Nanobody mutations at the interface with co-chaperonin GroES

The target was co-chaperonin GroES: MNIKPLADRVLILPAPAEEKTIGGIIIPDTAKEKPLKGEVVAVGHGTKDEEMVLKVGDTVLYGKYAGTELEVEGTKYLIMRQSDVLAILG

The starting nanobody, numbered sequentially along its chain, was: EVQLVESGGGLVQPGGSLRLSCAASGRTDDVLRVGWFRQAPGKGRELVASIGIRSGIAYYPDSVEGRFTISRDNAKRMVYLQMNSLRAEDTAVYYCAASRPAIPTAEYDYWGQGTQVTVSS

The predicted pose of the binder on its target:
């Protein structure tokens, strides 16, 4: 089954909760809202007012309450607007 | 035009560990994610882990309960599945599969031949 986001929406595969070891930095949970990481796995075509700049394969940060969860064949995704994505990593 | 070859399967006792390998060849530039699936006799294929080749982001269904770890080595064009604390119900043929980014899909287009994992006393 294929999911094709409409307009300025993107389909995100959420990363698992991340805890970095001695080689990384554990981000303390002292901030009021901790952003989450995911992979863009599908993108819409954009709109006249919102050009699609996210690309399939991008690693992104998004807000904890962004998007709508959906499950397809045992895999949990989020669908959200591009504007709900905070940043592209790497 | 992507070929996948699994290895590392075998017979192991309950509680044991195995590391499966998936060697990719051909035109791998298009690969978005690589997944490991398993199929027990008389059952459908079940995803057990996947990893984004560019992103490094792993996904695990709840059913594996943290016992499996997927990793990649892009320089060697390899994807690995480390399986720990194996149980009899993990007995299956394990397949490596690859998906492409051009069409938004959860479908995997390329499949290996499979490697048997048997967990038995």
């Amino acid at each position: 089954m294929n999911i094709k986001p409409l307009a300025d929406r993107v389909l995100i595969l959420p990363a698992p909760a991340e805890e970095k070891t001695i080689g990384g930095i554990i981000i303390p949970d002292t901030a009021k809202e901790k952003p989450l990481k995911g992979e863009v796995v599908a993108v819409g075509h954009g709109t006249k007012d919102e050009e699609m700049v996210l690309k399939v394969g991008d690693t992104v940060l998004y807000g904890k309450y962004a998007g709508t969860e959906l499950e397809v064949e045992g895999t949990k995704y989020l669908i959200m607007r591009q504007s709900d994505v905070l940043a592209i990593l790497g | 035009e992507v070929q996948l070859v699994e290895s590392g399967g075998g017979l192991v006792q309950p509680g044991g560990s195995l590391r499966l390998s998936c060697a990719a060849s051909g035109r791998t530039d298009d690969v978005l994610r690589v997944g490991w699936f398993r199929q027990a006799p008389g059952k459908g294929r079940e995803l057990v882990a996947s990893i984004g080749i560019r992103s490094g982001i792993a996904y695990y269904p709840d059913s594996v309960e943290g016992r499996f770890t997927i990793s990649r080595d892009n320089a060697k064009r390899m994807v690995y599945l480390q399986m720990n604390s194996l149980r009899a119900e993990d007995t299956a043929v394990y397949y490596c599969a690859a998906s492409r980014p051009a069409i938004p899909t959860a479908e995997y287009d390329y499949w290996g031949q499979g490697t048997q994992v048997t967990v038995s006393s």

All structures and binding effects described here were computed, not measured.

The first mutant carried G52R in CDR2, where the glycine made only marginal contact with the target's E39. Judged against the baseline, the starting design, it was predicted to diminish binding. The mutant could not be placed reliably on GroES. Arginine might have complemented the glutamate's charge, but there was probably too little room for it.

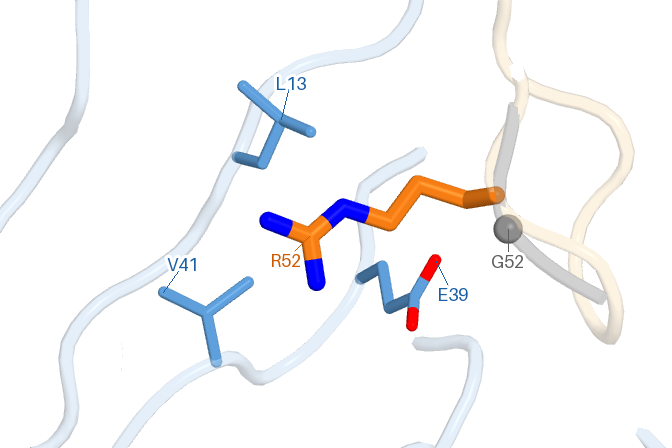
G52R beside the target's L13, E39 and V41, with the old side chain gray, the new one orange and target residues blue. Each close-up shows one of several predicted models, with close polar atoms joined by dashes; the discussion ignores those that don't recur across predictions.

I57N changed a CDR2 isoleucine that lay against A15, K37, G38 and E39 of the target. The predicted verdict was destabilizing for binding, and no dependable pose emerged. Isoleucine can cover a glycine and the aliphatic stems of charged residues, a job for which a small polar amide is likely less suited.

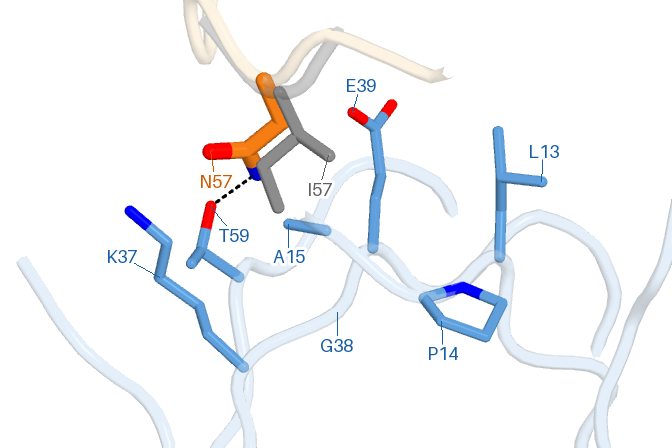
I57N with the target's A15, K37, G38 and E39.

P104V replaced a CDR3 proline resting on the target's K4. Benchmarked against the baseline, it ranked about equally for predicted binding. Valine kept K4 and also reached the target's H45, so either small nonpolar residue seemed adequate here. The mutation was not kept.

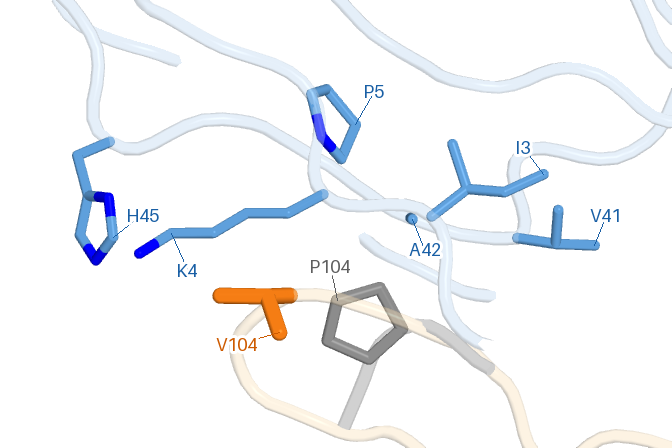
P104V near the target's K4 and H45.

L32T/R33P altered CDR1, where L32 touched the target's V56, while R33 lay against its L13 and E39 and formed a salt bridge with the latter. Modelled binding fell below the baseline, and the pose became uncertain. Proline removes the positive charge and constrains the backbone, while threonine offers less nonpolar surface than leucine. Either could have been responsible.

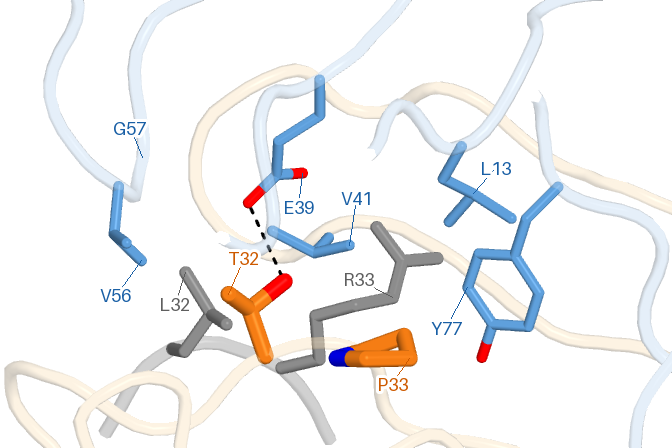
L32T/R33P with the target's L13, E39 and V56.

I57T/P104L changed both the isoleucine on the target's A15 and K37 to E39 and the proline on its K4. The pair was predicted to be destabilizing and gave no trustworthy complex. Threonine keeps isoleucine's branching but is shorter and more polar, which may have mattered, although its effect could not be separated from the leucine's.

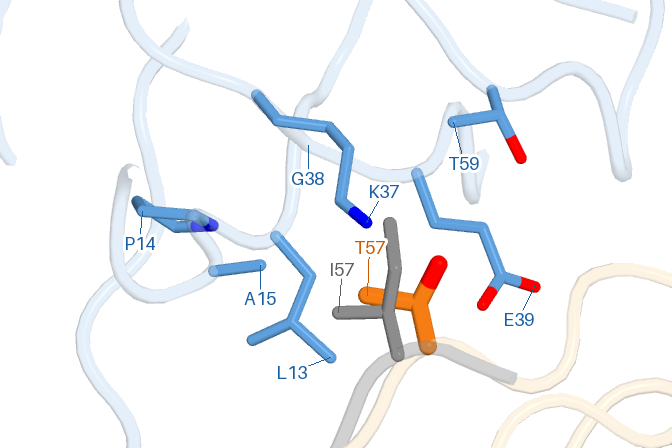
I57T with the target's A15, K37, G38 and E39.

P101N replaced the CDR3 proline that contacted the target's V56. This mutant ranked far higher for predicted binding and became the baseline. The asparagine itself only grazed the target's N2, but the pose shifted. The binder's A102 and I103 settled onto V41 of GroES, and its Y59 gained a hydrogen bond to T75 while losing one to the G74 backbone. The binder's L32 drew away from V56, and R33 kept its salt bridge to E39 with less packing. Removing the proline ring plausibly freed CDR3 to reach a better hydrophobic seat.

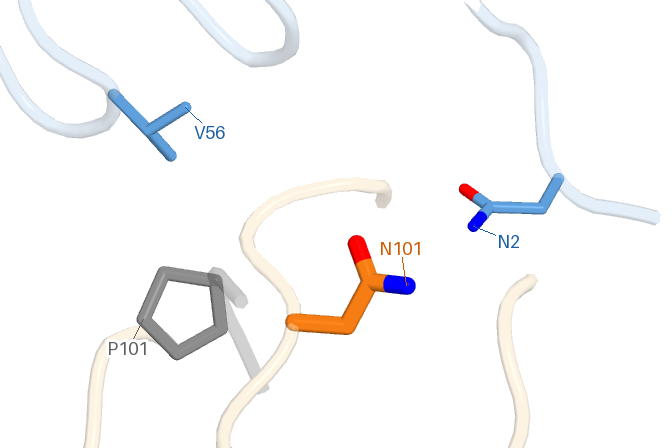
P101N with the target's N2 and V56.

I57P was made on this new baseline, in which the isoleucine still covered the target's A15, K37, G38 and E39. It was predicted to weaken binding greatly, and no reliable placement was found. Proline is nonpolar, but it has little reach and no backbone NH, so it may have both uncovered the patch and distorted CDR2.

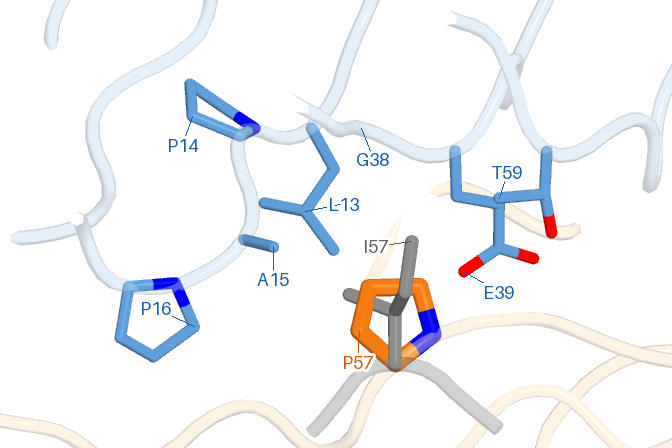
I57P with the target's A15, G38 and E39.

R33G removed the CDR1 side chain that formed the salt bridge to the target's E39. The computed verdict was strongly destabilizing, with the binding mode left unresolved. Because this mutation stood alone, it pointed to R33 itself as important, most likely for its charge pairing, although glycine may also have loosened the loop.

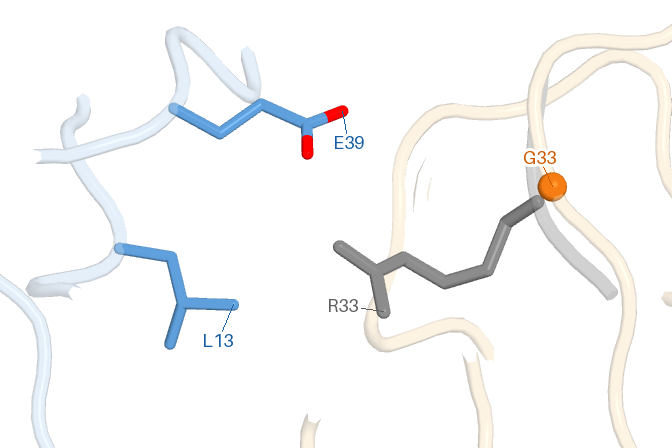
R33G with the target's L13 and E39.

Y59F took the hydroxyl off a CDR2 tyrosine that leaned on the target's L13 and T75 and hydrogen-bonded to T75. It ranked level with the baseline for predicted binding and was not adopted. The ring held both packing contacts, and the binder's I103 picked up the target's L11. The lost hydrogen bond was apparently dispensable, or offset by that gain.

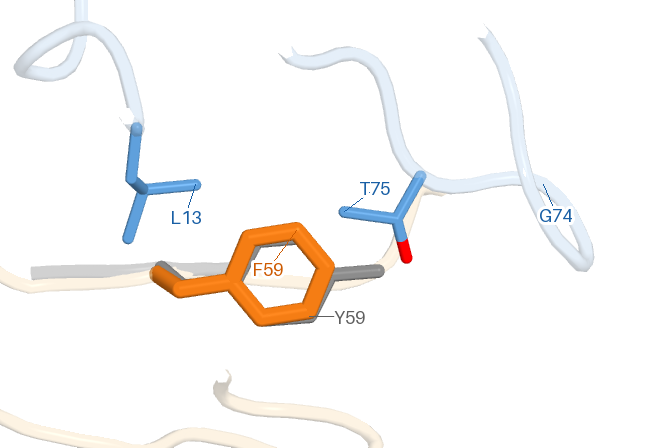
Y59F beside the target's L13 and T75.

Y59H/T105N changed the same tyrosine together with a CDR3 threonine that only brushed the target's E73, T75 and Y77. Judged against the baseline, the pair improved predicted binding, and both mutations were carried forward. Histidine preserved the packing on L13 and T75 and the hydrogen bond to T75. Asparagine bonded to T75 and the E73 backbone, and the binder's I103 gained contact with the target's I3 and L11. An amide plausibly suits the exposed polar groups on this edge, but neither mutation was tested alone.

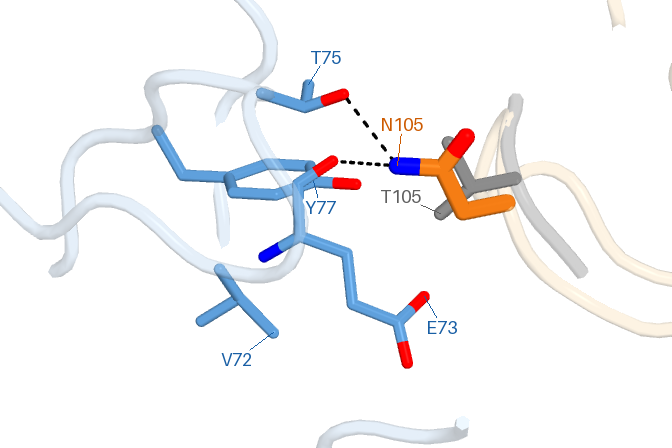
T105N with the target's V72, E73, T75 and Y77.

I103L swapped one isomer for another at a CDR3 position touching the target's N2, I3, L11, V41 and Y77. The prediction was neutral for binding, so isoleucine stayed. Leucine retained only V41 and Y77. The thinner packing carried no evident cost, which the contacts alone did not explain.

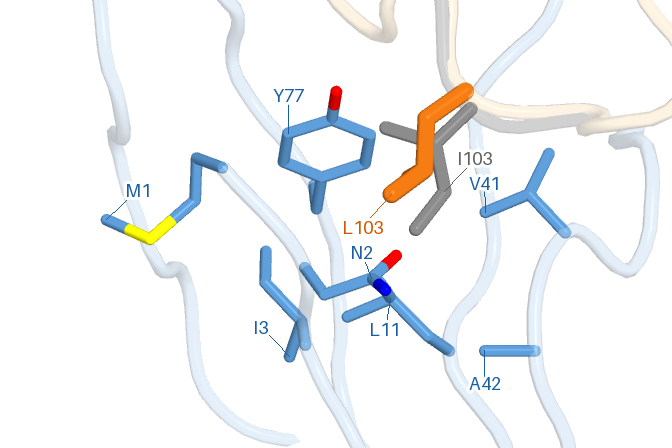
I103L among the target's N2, I3, L11, V41 and Y77.

I103Q put an amide into that same largely nonpolar site. The mutant ranked higher for predicted binding and became the baseline. Glutamine gave up the target's Y77 but still lay against N2, I3, L11 and V41, and it added hydrogen bonds to N2 and the I3 backbone. Its methylenes probably supplied enough hydrophobic contact while its tip satisfied polar groups that neither isoleucine nor leucine could.

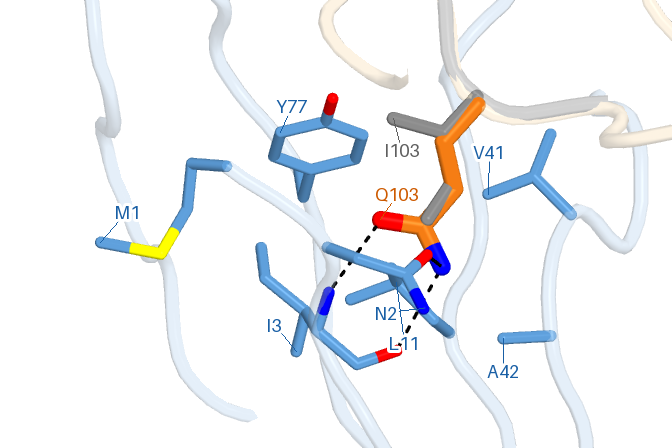
I103Q among the target's N2, I3, L11 and V41.

G52L placed a branched hydrophobe at the CDR2 glycine that skimmed the target's E39. Against the baseline, it was predicted to diminish binding sharply. Leucine did contact the target's L13, E39 and V41, but the binder's R33 lost its salt bridge to E39, and its framework residue Y60 lost contact with the target's P16. The added bulk seemed to displace more valuable interactions than it made.

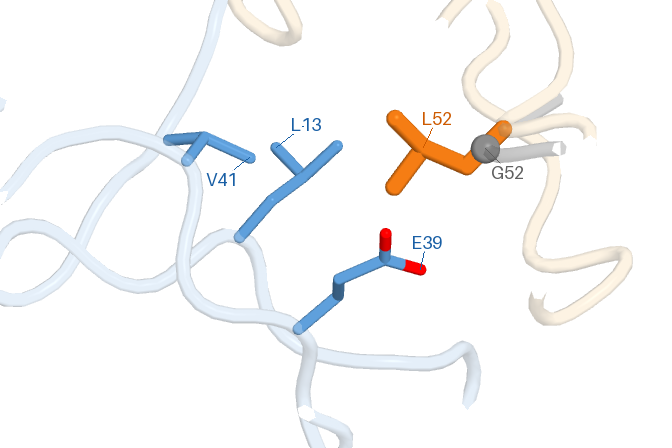
G52L with the target's L13, E39 and V41.

A58S added a hydroxyl to a CDR2 alanine at the fringe of the target's P16 and E19. It was computed to be neutral and was not retained. Serine hydrogen-bonded to E19 through both its side chain and its backbone. Such peripheral bonds may simply replace bonds to water and yield little net gain.

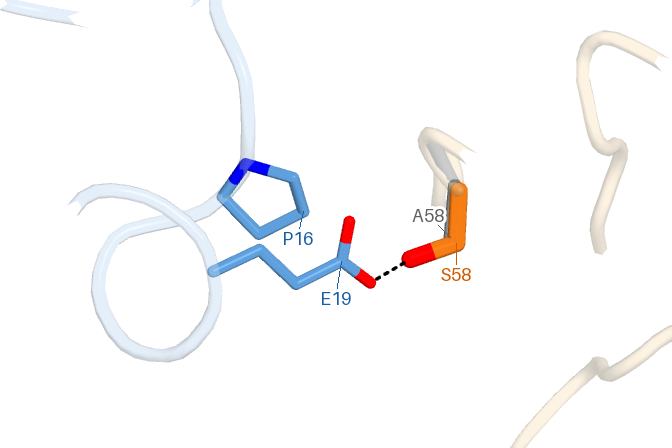
A58S near the target's P16 and E19.

G52F introduced an aromatic ring where the glycine had lightly touched the target's E39. It ranked far below the baseline for predicted binding. The ring met E39 and G57 of GroES, but the binder's S55 lost its packing against E39 and its Y60 left the target's P16. Charged, aliphatic and aromatic replacements had now all fared worse than glycine, suggesting a lack of space or a backbone shape that favors glycine.

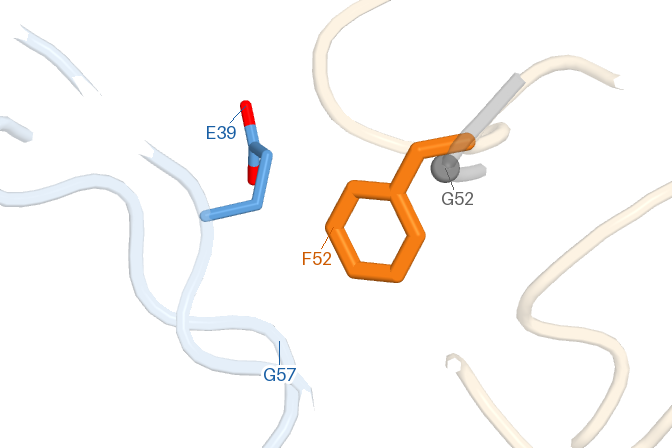
G52F with the target's E39 and G57.

L32E/I57R put charges at the CDR1 leucine, now only glancing the target's E39 and V56, and at the isoleucine covering its A15 and K37 to E39. Modelled binding dropped steeply, and the complex could not be predicted with confidence. The new glutamate could have been repelled by the target's E39, and the arginine by its K37, but the pairing left the cause open.

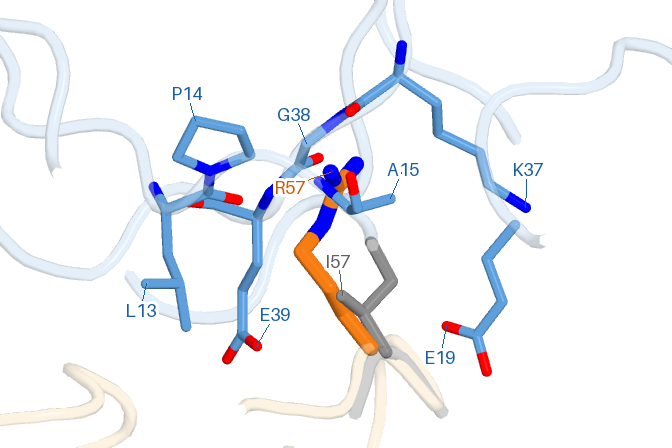
I57R, with the mutant laid onto the earlier design's pose, near the target's A15, K37, G38 and E39.

I57T/N101D shortened that isoleucine and charged the CDR3 asparagine, which by now hydrogen-bonded to the target's N2. The predicted verdict was strongly destabilizing. Threonine held the target's A15 and E39 but not K37 or G38. Aspartate kept the bond to N2, yet the binder's Q103 lost its own. The binder's Y60 also left the target's P16, while N105 gained packing on its E73. Poorer coverage at position 57 fitted the earlier mutants, though the new charge may have contributed.

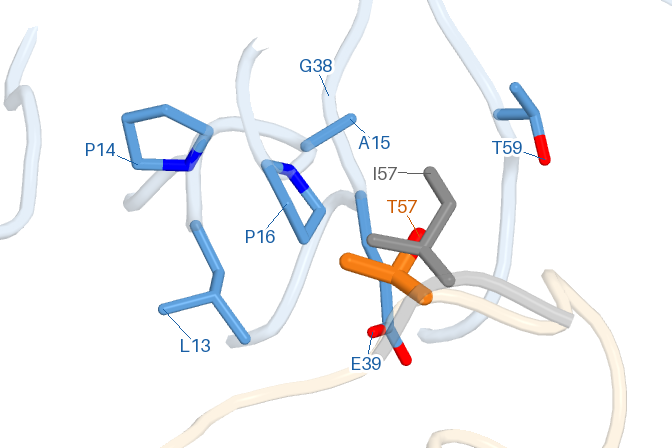
I57T with the target's A15, P16, G38 and E39.

I57Y/Q103T enlarged the isoleucine on the target's A15 and K37 to E39, and shortened the glutamine bonded to its N2 and I3. This mutant ranked far lower for predicted binding. Tyrosine kept A15, K37 and G38 and reached the target's P16 and T59, but left E39. Threonine touched only the target's V41 and Y77. The binder's N105 lost hydrogen bonds to the backbone of the target's M1 and V72, and Y60 again lost P16. Both CDR2 and CDR3 seemed to fit less well, so neither mutation could be singled out.

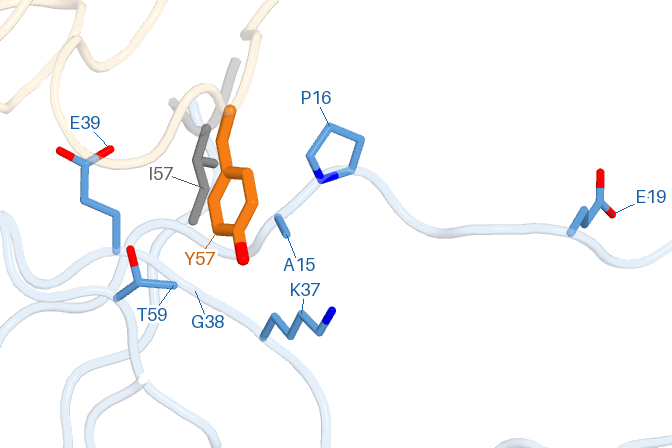
I57Y with the target's A15, P16, K37, G38 and T59.

S55A/P104E changed a CDR2 serine that touched and hydrogen-bonded to the target's E39, along with the CDR3 proline, now resting on its L13 and Y77. Judged against the baseline, predicted binding was diminished. Alanine kept the contact with E39 but could not form the bond. Glutamate left L13, lay against the target's T75 and bonded to Y77 through its own backbone. The binder's N105 gained packing on V72 and bonds to Y77, but H59 lost its bond to T75 and Y60 lost P16. The missing hydroxyl, a charge on a nonpolar patch, or both could account for the decline.

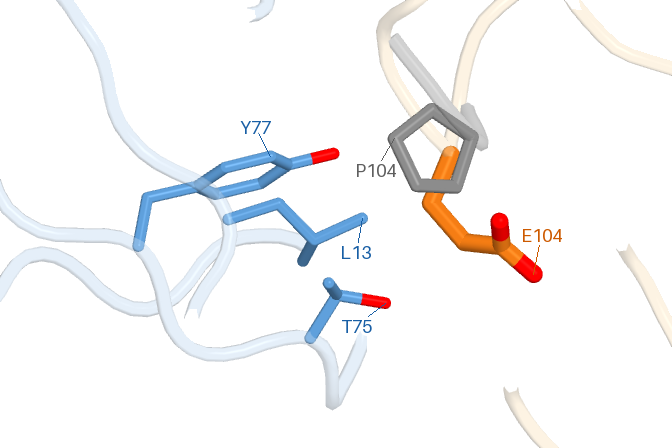
P104E with the target's L13, T75 and Y77.

The best design overall was therefore the I103Q mutant, carrying Y59H/P101N/I103Q/T105N relative to the start. Its predicted binding was far better than the starting nanobody's, and its interface was modelled with confidence.

Its sequence was: EVQLVESGGGLVQPGGSLRLSCAASGRTDDVLRVGWFRQAPGKGRELVASIGIRSGIAHYPDSVEGRFTISRDNAKRMVYLQMNSLRAEDTAVYYCAASRNAQPNAEYDYWGQGTQVTVSS

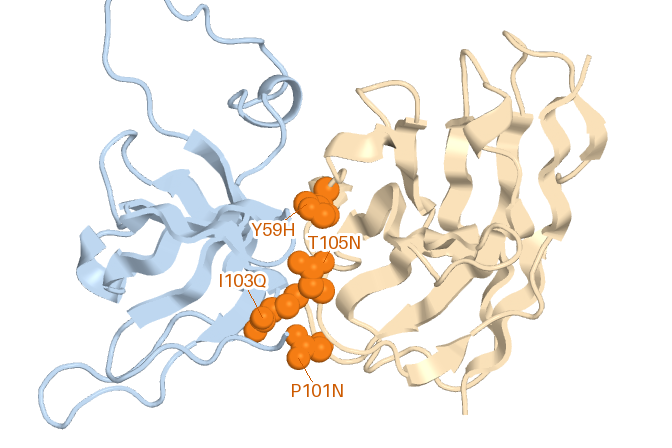
The final complex, with GroES pale blue, the nanobody pale orange and the side chains that differ from the start as orange spheres.

The predictions favored a binder that gripped the target's E39 and its neighbors with CDR1 and CDR2. That meant arginine at binder position 33 for the salt bridge, glycine at 52, and a medium-sized branched hydrophobe at 57, where every mutant lacking isoleucine ranked lower. The serine bond from position 55 and the contact between Y60 and the target's P16 accompanied the best design, though neither was tested in isolation. Position 59 appeared to suit a ring against the target's L13 and T75, with its hydrogen bond optional.

In CDR3, the predictions favored asparagine over proline at 101, with A102 on the target's V41. Position 103 did best with glutamine, long enough to lie over L11 and V41 and polar enough to bond to N2 and the I3 backbone. A small nonpolar residue at 104 and an amide at 105, facing the target's M1, V72 and T75, completed the favored interface. The changes to avoid were bulk at 52, loss of R33 and replacement of I57. Acidic residues at 32, 101 and 104 appeared only in lower-ranked double mutants and remained suspect, while extra hydrogen bonds to the target's E19 brought no predicted benefit.